The target is a PhiE125 gp8 family phage protein from Paracoccaceae. Its binding site combines a helical face rich in small side chains, an extended stretch that can pair with a binder strand, and a rim bearing several arginines.

Target sequence: MRIITPPANLPVTVEQFARQRHVDDADAVLIGELLQAATSVVETATNRMIVPRRLTLGLPEGNWSRFWLPVAPVIGLADGAGTEIVTPFSEPWIARADAPDDTITVDVGYGTNDVVPAQLGQAILMLAMEWHEAGITVEETYTAPTLSFGFRRLVEQVRYRRPMVVA

The starting design is an 89-residue minibinder: MKIKLFGFKLKGGEYVKFVIIKYDDPDYLPYAIAKVYLFGKDKKYDELLKTLYFDKKKYKKILKKLKKIKKKYTKNPKDYKELLKELGL

Modelled complex:
């Protein structure tokens, strides 16, 4: 199995990788694929969206006051006024009064004006470099080797832990 | 923590990827998390389709199902809705 096309907007670029290690032209596509895969791993391990995306989320039924979003950071509602999401980069939530009935559509991740936390970039880079040194390709179903203490520590420092579903 | 990646080609030529992380500390919730990404045949970017949370029991079940589905979809891929139904998602 192969990731067909690296995203154009990699949070850690092949150029950033190249500052740390020599990169042959023949390796650039592979390194892009490793960086894309490492980004997905870090997003999952930290429960943070790094690549900007638009998501549609279901809302719970009932008379809740606050709904904490299951992902972070949240830039805002896709069609909102920009004030509906409170604390958008730490523990984002929306009040029932500001929310639609059934679903919300939110923009998430680190947008143009946001600074990606250095720990996320470092974790991506560490993992991609480790895989590259080991000669790993992202072509098949993959069970990762034991992760380094450094990688695990970076993940734990920035992991998004949702406070609760509703209040 | 442990990482598992599962990839499946779908009937329409799209590609779905499950990224699954199991945490070492049983006191953290969730016990395991997955993100499901879709790479369309004609798309330049992946889309995040779901974030899934597992307790220990669900984690063991989903790993078994994904191994079986990998074999099945290699021979006879199905669409995304059918994949989710087979996984109980």
């Amino acid at each position: 199995m192969r990731i067909i096309t690296p995203p154009a907007n990699l949070p850690v670029t092949v150029e950033q990788f190249a500052r740390q290690r020599h990169v042959d032209d023949a390796d650039a596509v592979l390194i892009g694929e490793l960086l894309q895969a490492a980004t997905s791993v870090v997003e999952t391990a930290t429960n943070r969206m790094i690549v900007p995306r638009r998501l549609t989320l279901g809302l719970p039924e009932g008379n809740w006051s606050r709904f904490w979003l299951p992902v972070a950071p949240v830039i805002g509602l896709a069609d909102g006024a920009g004030t509906e999401i409170v604390t958008p980069f730490s523990e984002p939530w929306i009040a029932r009064a500001d929310a639609p009935d059934d679903t919300i559509t939110v923009d998430v991740g680190y947008g143009t004006n946001d600074v990606v936390p250095a720990q996320l970039g470092q974790a991506i880079l560490m993992l991609a470099m480790e895989w590259h040194e080991a000669g790993i390709t992202v072509e098949e179903t993959y069970t990762a080797p034991t992760l380094s203490f450094g990688f695990r520590r970076l993940v734990e420092q920035v992991r998004y832990r949702r406070p609760m579903v509703v209040a | 923590m442990k990482i598992k990646l599962f990839g499946f080609k779908l009937k329409g030529g799209e590609y779905v990827k499950f990224v699954i992380i199991k945490y070492d500390d049983p006191d953290y919730l969730p016990y395991a998390i997955a993100k499901v990404y879709l790479f369309g045949k004609d798309k330049k970017y992946d889309e995040l389709l779901k974030t899934l949370y597992f307790d220990k029991k669900k984690y063991k079940k989903i790993l078994k199902k994904l191994k079986k589905i990998k074999k099945k979809y290699t021979k006879n891929p199905k669409d995304y809705k059918e994949l989710l139904k087979e996984l109980g998602l």

All structures and binding effects here are computed, and confirming them would take experiments.

The starting binder lays a four-stranded sheet across the site. Its first strand pairs with the backbone of target Tyr142 and Ala144, its middle strands cover the target helix from Gln36 to Ala45, and its fourth reaches target Met49, Arg53 and Pro70. Each mutant is made from the best design so far.

The Lys4Gln/Phe39Arg mutant is predicted to bind tighter than the starting design. On the first strand, binder Lys4 only grazes target Tyr142 and Thr143, whereas glutamine rests against Thr143 and hydrogen-bonds to it. On the third strand, binder position 39 trades packing against target Gln36 for a hydrogen bond with it. Pairing polar groups plausibly offsets a lost salt bridge between binder Asp46 and target Arg53, though neither edit is tested alone. Both are carried forward.

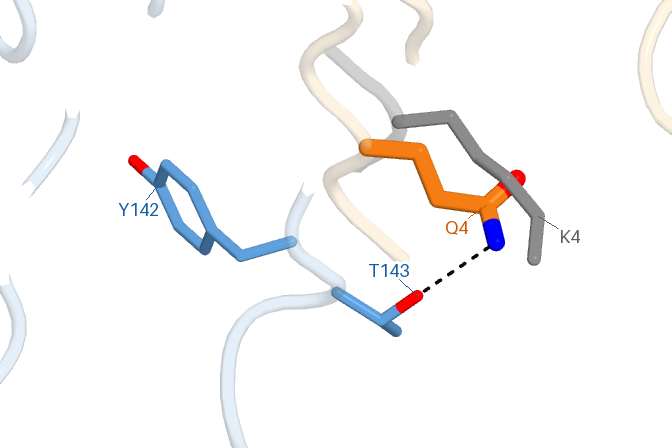
Lys4Gln beside target Tyr142 and Thr143, with the old side chain in gray, the new one in orange and target residues in blue. The close-ups each come from a single predicted structure, whose polar contacts are dashed; the text goes by what most predictions agree on, which may be fewer bonds.

Carrying Gln4Lys/Ile21Val, the modelled complex appears more stable than with the best design so far. The restored lysine gives up the hydrogen bond to target Thr143. On the second strand, valine covers target Thr44 and Ala45 just as isoleucine does, but the binder shifts, and its Gly7 pairs with the backbone of target Tyr142. The smaller side chain may let the sheet settle better against the helix. Both edits stay, leaving Val21 and Arg39 as the differences from the start.

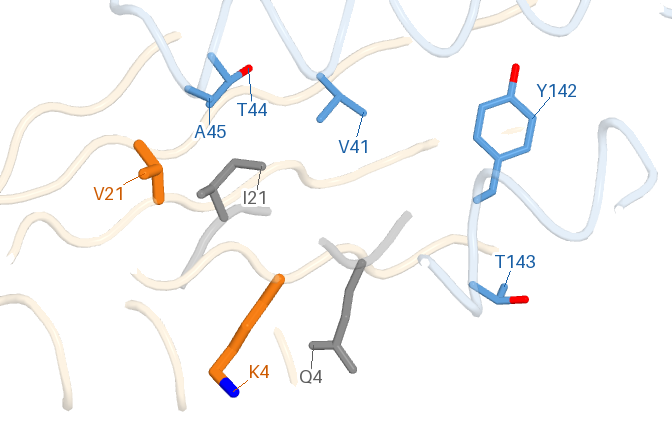
Ile21Val and Gln4Lys with target Val41, Thr44, Ala45, Tyr142 and Thr143.

With Tyr45Gly/Leu48Glu on the binder, predicted affinity decreases relative to the best design so far. Glycine removes a loop ring that lies against target Ile3, Pro6 and Pro7. On the fourth strand, glutamate replaces leucine's packing against target Met1, Met49 and Arg53 with a salt bridge to Arg53, but also approaches the like-charged target Glu43. Lost nonpolar contact and repulsion could both contribute, and the edits are dropped.

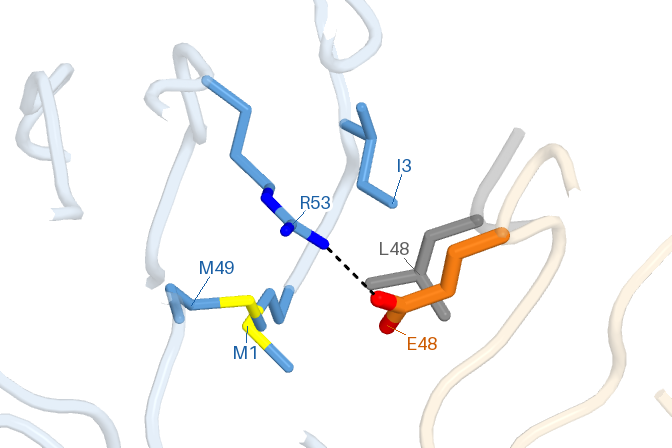
Leu48Glu with target Met1, Ile3, Met49 and Arg53.

The Pro30Lys/Tyr53Met mutant is expected to bind more weakly than the best design so far. Binder Pro30, in a loop, touches target Asn47, while binder Tyr53 hydrogen-bonds to Asn47 and to the backbone of target Pro70, against which it also packs. Neither replacement keeps a steady contact, and methionine has no hydroxyl to reproduce those bonds. Neither edit is kept.

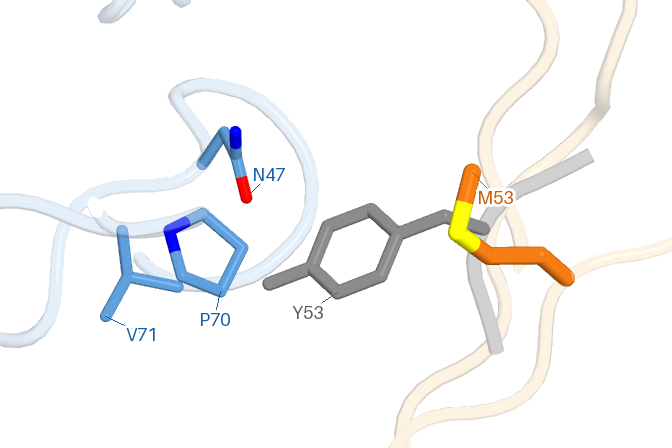
Tyr53Met with target Asn47, Pro70 and Val71.

Carrying Lys17Ala/Arg39Thr, the modelled complex appears about as stable as with the best design so far. On the second strand, alanine loses lysine's hydrogen bond to the backbone of target Ala37. Threonine bonds to target Gln36, where arginine in the current pose bonds to target Tyr142. Both positions still lean on Tyr142, which may explain the tolerance. The design stays unchanged.

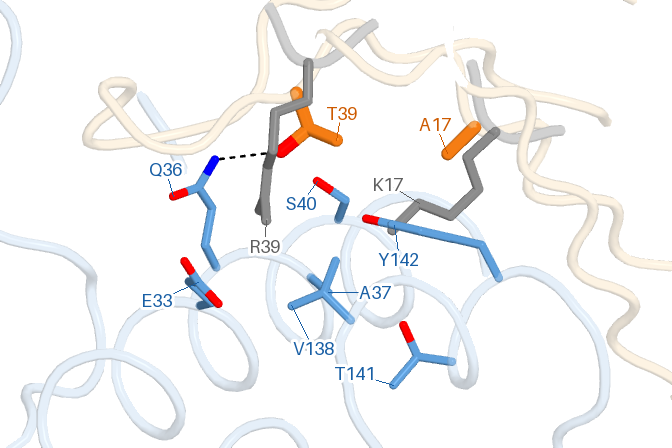
Arg39Thr and Lys17Ala among target residues including Gln36, Ala37 and Tyr142.

With Tyr23Trp/Leu29Phe, predicted affinity falls far below that of the best design so far. On the second strand, tryptophan touches target Asn47 and Arg159 but loses tyrosine's hydrogen bond to the backbone of target Ala45. In the following loop, phenylalanine loses leucine's backbone pairing with target Arg162 and its packing against Arg162 and Met164. The larger rings may fit this corner poorly, and both are discarded.

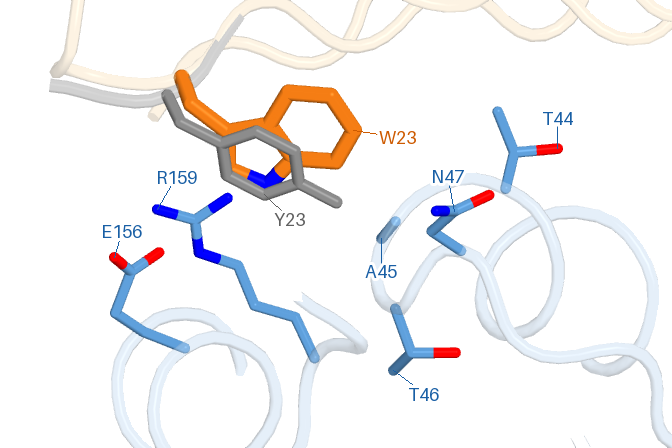
Tyr23Trp with target Thr44 through Asn47, Glu156 and Arg159.

The Met1Asn/Glu47Thr mutant is predicted to bind much more weakly than the best design so far. Binder Met1 lies against target Val155 and Glu156, while the shorter, polar asparagine offers only a hydrogen bond to Glu156. Binder Glu47, on the fourth strand, has just a glancing contact with target Ile3 to lose. This suggests that nonpolar packing at the binder's N-terminus matters, although the edits are not separated. Both are dropped.

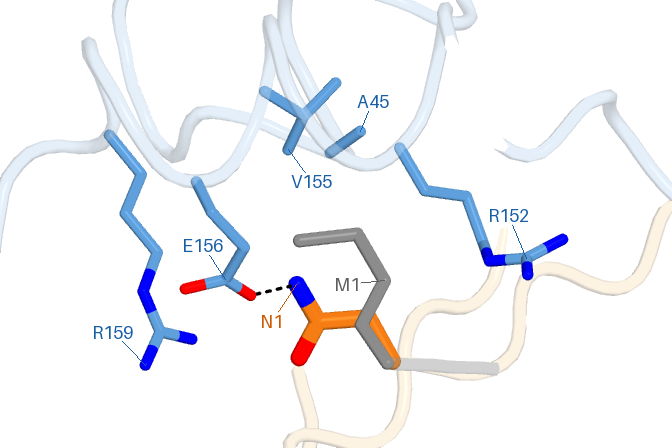
Met1Asn with target Ala45, Arg152, Val155, Glu156 and Arg159.

Carrying Phe6Tyr/Arg39Leu, the complex is computed to be about as stable as with the best design so far. Either ring at binder position 6 only brushes the target around Tyr142. Leucine gives up arginine's contacts with that tyrosine and rests on target Gln36, again suggesting that binder position 39 accepts varied chemistry. Neither edit is adopted.

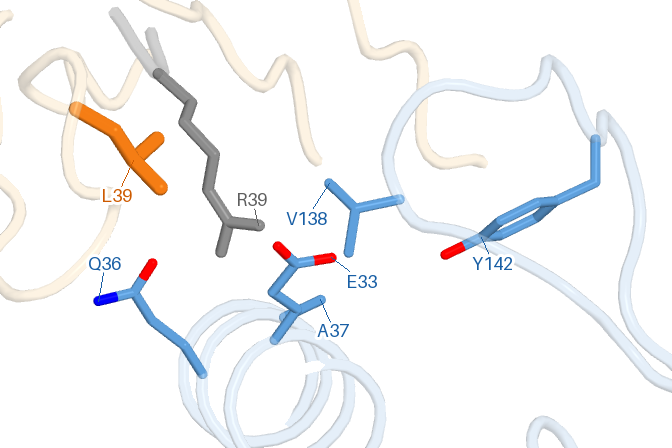
Arg39Leu with target Glu33, Gln36, Ala37, Val138 and Tyr142.

With Ile33Val/Asp46Ser, predicted affinity decreases relative to the best design so far. On the third strand, binder Ile33 covers target Thr44 and Asn47, whereas valine scarcely reaches Thr44. In the loop, serine keeps the backbone hydrogen bond to target Arg53 but loses aspartate's bonds to target Ser40 and Tyr142. The pose shifts, and both replacements may simply be too short. They are not kept.

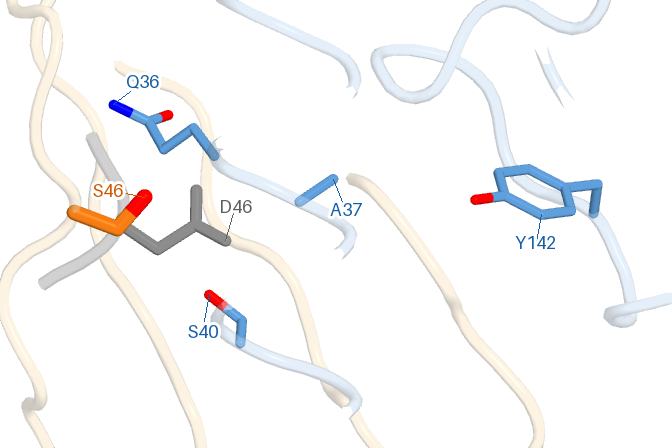
Asp46Ser with target Gln36, Ala37, Ser40 and Tyr142.

The Val21Thr/Lys44Gln mutant is expected to bind far more weakly than the best design so far. Threonine resembles valine in shape, yet keeps only the contact with target Ala45 and loses Thr44. Glutamine at binder loop position 44 gains a backbone hydrogen bond to target Gln36, while binder Leu29 loses its hold on target Arg162. One plausible cost is placing a hydroxyl where a methyl group packs. The edits are set aside.

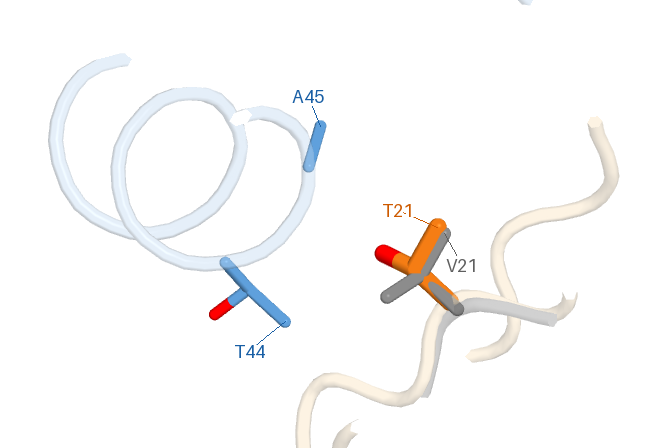
Val21Thr with target Thr44 and Ala45.

Carrying Tyr23Asn/Leu29Pro, the modelled complex appears less stable than with the best design so far. Asparagine still touches target Arg159 but misses the backbone of target Ala45. Proline, which has no amide hydrogen, loses leucine's backbone pairing with target Arg162. Larger and smaller replacements thus forfeit the same bonds, suggesting a need for specific geometry at one or both positions. Neither edit is retained.

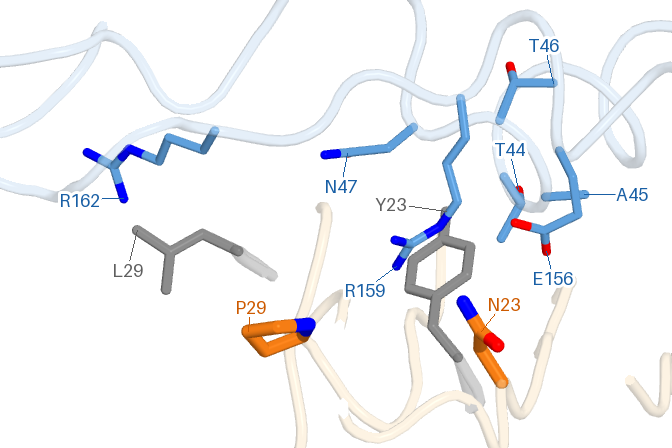
Tyr23Asn and Leu29Pro among target residues including Ala45, Arg159 and Arg162.

With Lys17Arg/Lys70Tyr, predicted affinity increases relative to the best design so far. Arginine lies against target Ala37 in place of lysine's hydrogen bond there. On the binder's helix, Lys70 hardly reaches target Thr143, but tyrosine packs against target Thr141 and Tyr142 and bonds to the latter's backbone. The pose shifts, bringing binder Met1 onto target Leu147 and binder Ile3 onto target Val41 and Pro145. The new ring and the repacking may both help. The two edits are carried forward together.

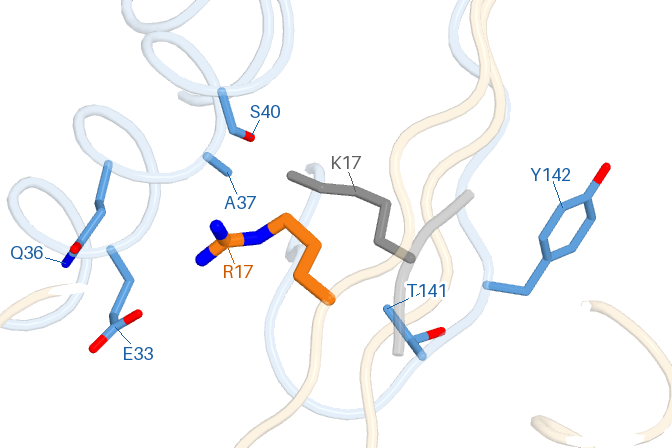
Lys17Arg with target Glu33, Gln36, Ala37, Ser40, Thr141 and Tyr142.

The Arg17Glu/Val21Ile mutant is predicted to bind much more weakly than the best design so far. Glutamate only skims target Ala37 and Ser40, while isoleucine keeps valine's partners, target Thr44 and Ala45. The binder moves, and its Leu5 switches backbone pairing from target Thr143 to Tyr142. Negative charge may be unwelcome near target Glu33, and extra bulk at binder position 21 may add to the cost. Both edits are dropped.

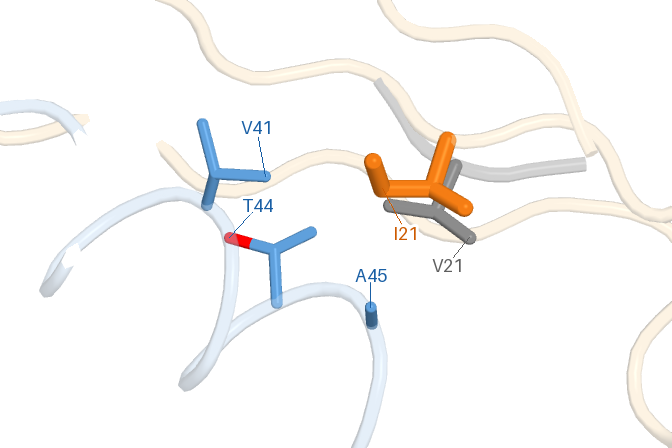
Val21Ile with target Val41, Thr44 and Ala45.

Carrying Val21Ile/Lys50Ala, the modelled complex appears less stable than with the best design so far. Isoleucine again meets target Thr44 and Ala45, alanine on the fourth strand removes only a faint contact with target Arg2, and binder Met1 leaves target Arg152. These contacts explain little, but the result agrees with a preference for valine at binder position 21. The design stays as it is.

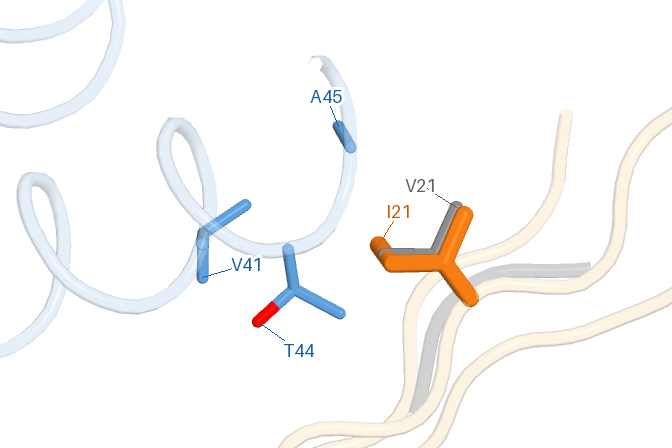
Val21Ile beside target Val41, Thr44 and Ala45.

With Phe6Trp/Leu48Glu, computed affinity decreases relative to the best design so far. Binder Phe6 now rests on target Tyr142, which tryptophan merely brushes. Glutamate loses leucine's packing against target Met49 and Arg53, this time without a salt bridge, and the pose shifts. Both mutants containing Leu48Glu fare worse, suggesting that this patch favors a nonpolar partner despite its arginine. Neither edit is kept.

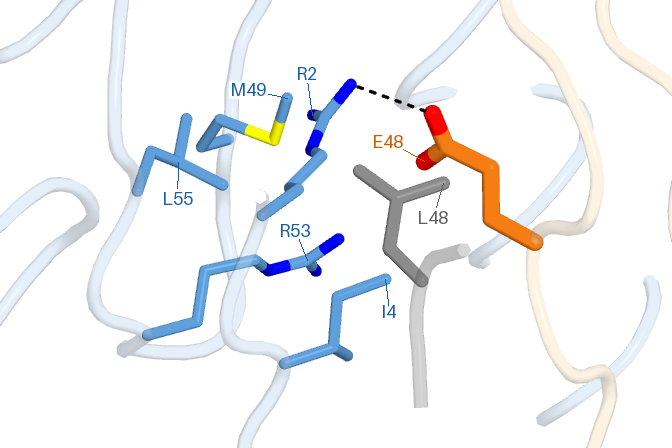
Leu48Glu with target Arg2, Ile4, Met49, Arg53 and Leu55.

The Asp46Asn/Leu49Phe mutant is expected to bind far more weakly than the best design so far. Asparagine retains packing against target Gln36 and the backbone bond to target Arg53, and trades a backbone bond to Gln36 for a hydrogen bond to target Ser40. On the fourth strand, phenylalanine loses a marginal contact with target Arg2, while binder Ile3 leaves target Pro145. Such modest changes do not account for so large a drop. The edits are discarded.

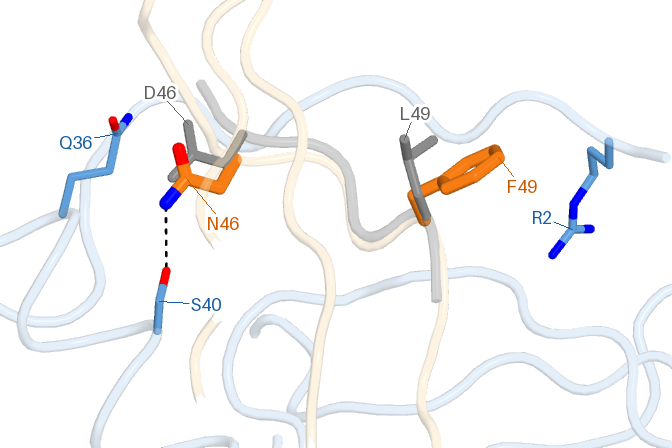
Asp46Asn and Leu49Phe with target Arg2, Gln36 and Ser40.

Carrying Arg17Asn/Lys44His, the modelled complex appears less stable than with the best design so far. Asparagine loses arginine's contact with target Ala37, and histidine leaves target Gln36 for Ala8 and Asn9. Binder Leu5 and Gly7 lose their backbone pairing with target Thr143 and Thr141, which may outweigh new contacts such as a salt bridge from binder Lys9 to target Glu139. Neither edit is adopted.

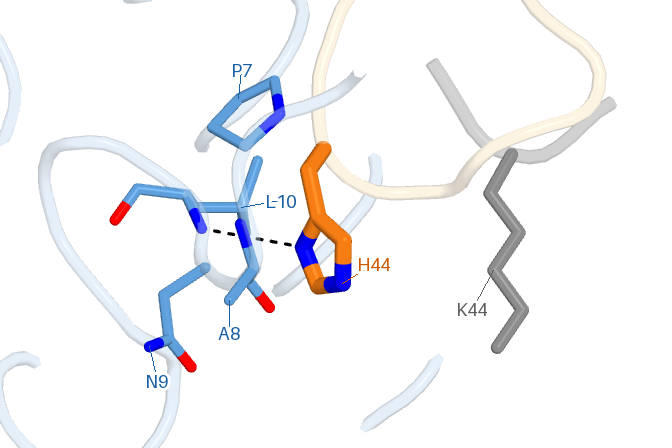
Lys44His with target Pro7, Ala8, Asn9 and Leu10, the old binder overlaid on the new pose.

The best design overall carries Lys17Arg/Ile21Val/Phe39Arg/Lys70Tyr. It is predicted to bind far better than the start, with a confidently modelled interface.

Final sequence: MKIKLFGFKLKGGEYVRFVIVKYDDPDYLPYAIAKVYLRGKDKKYDELLKTLYFDKKKYKKILKKLKKIYKKYTKNPKDYKELLKELGL

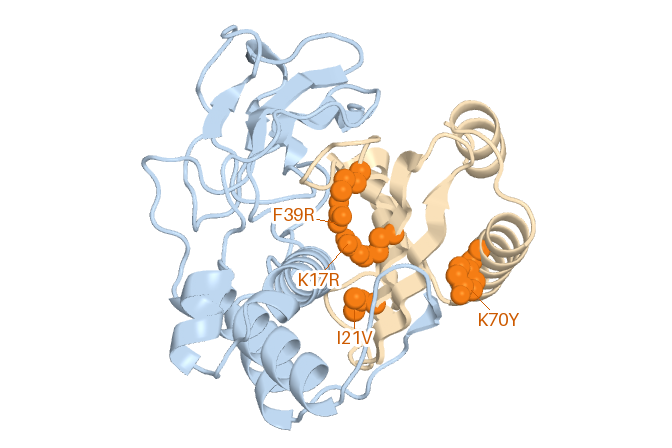
The whole final complex, with the target in pale blue, the binder in pale orange and side chains that differ from the start as orange spheres.

For this target, the predictions favor a sheet whose edge pairs with the target backbone, here through binder Leu5 and Gly7 to target Thr143 and Thr141. Nonpolar binder Met1, Ile3 and Leu5 cover target Val41, Trp131, Leu147 and Val155. Over target Thr44 and Ala45, closely sized aliphatic side chains are favored: valine at binder position 21 and isoleucine at 33. Binder Leu48 supplies nonpolar contact with target Met49 and Arg53. Around this core, binder tyrosines 23, 37, 53 and 70 combine packing with hydrogen bonds, while binder Arg17, Tyr45 and Asp46 add a long basic side chain, a ring and a small acid near the rim. Binder position 39 appears permissive.

Because every edit comes paired with another, these preferences remain inferences. The predictions argue against glutamate at binder positions 17 and 48, a polar or larger residue at 21, a short polar residue at 1, replacing Asp46, and removing the tyrosines at 23, 45 and 53.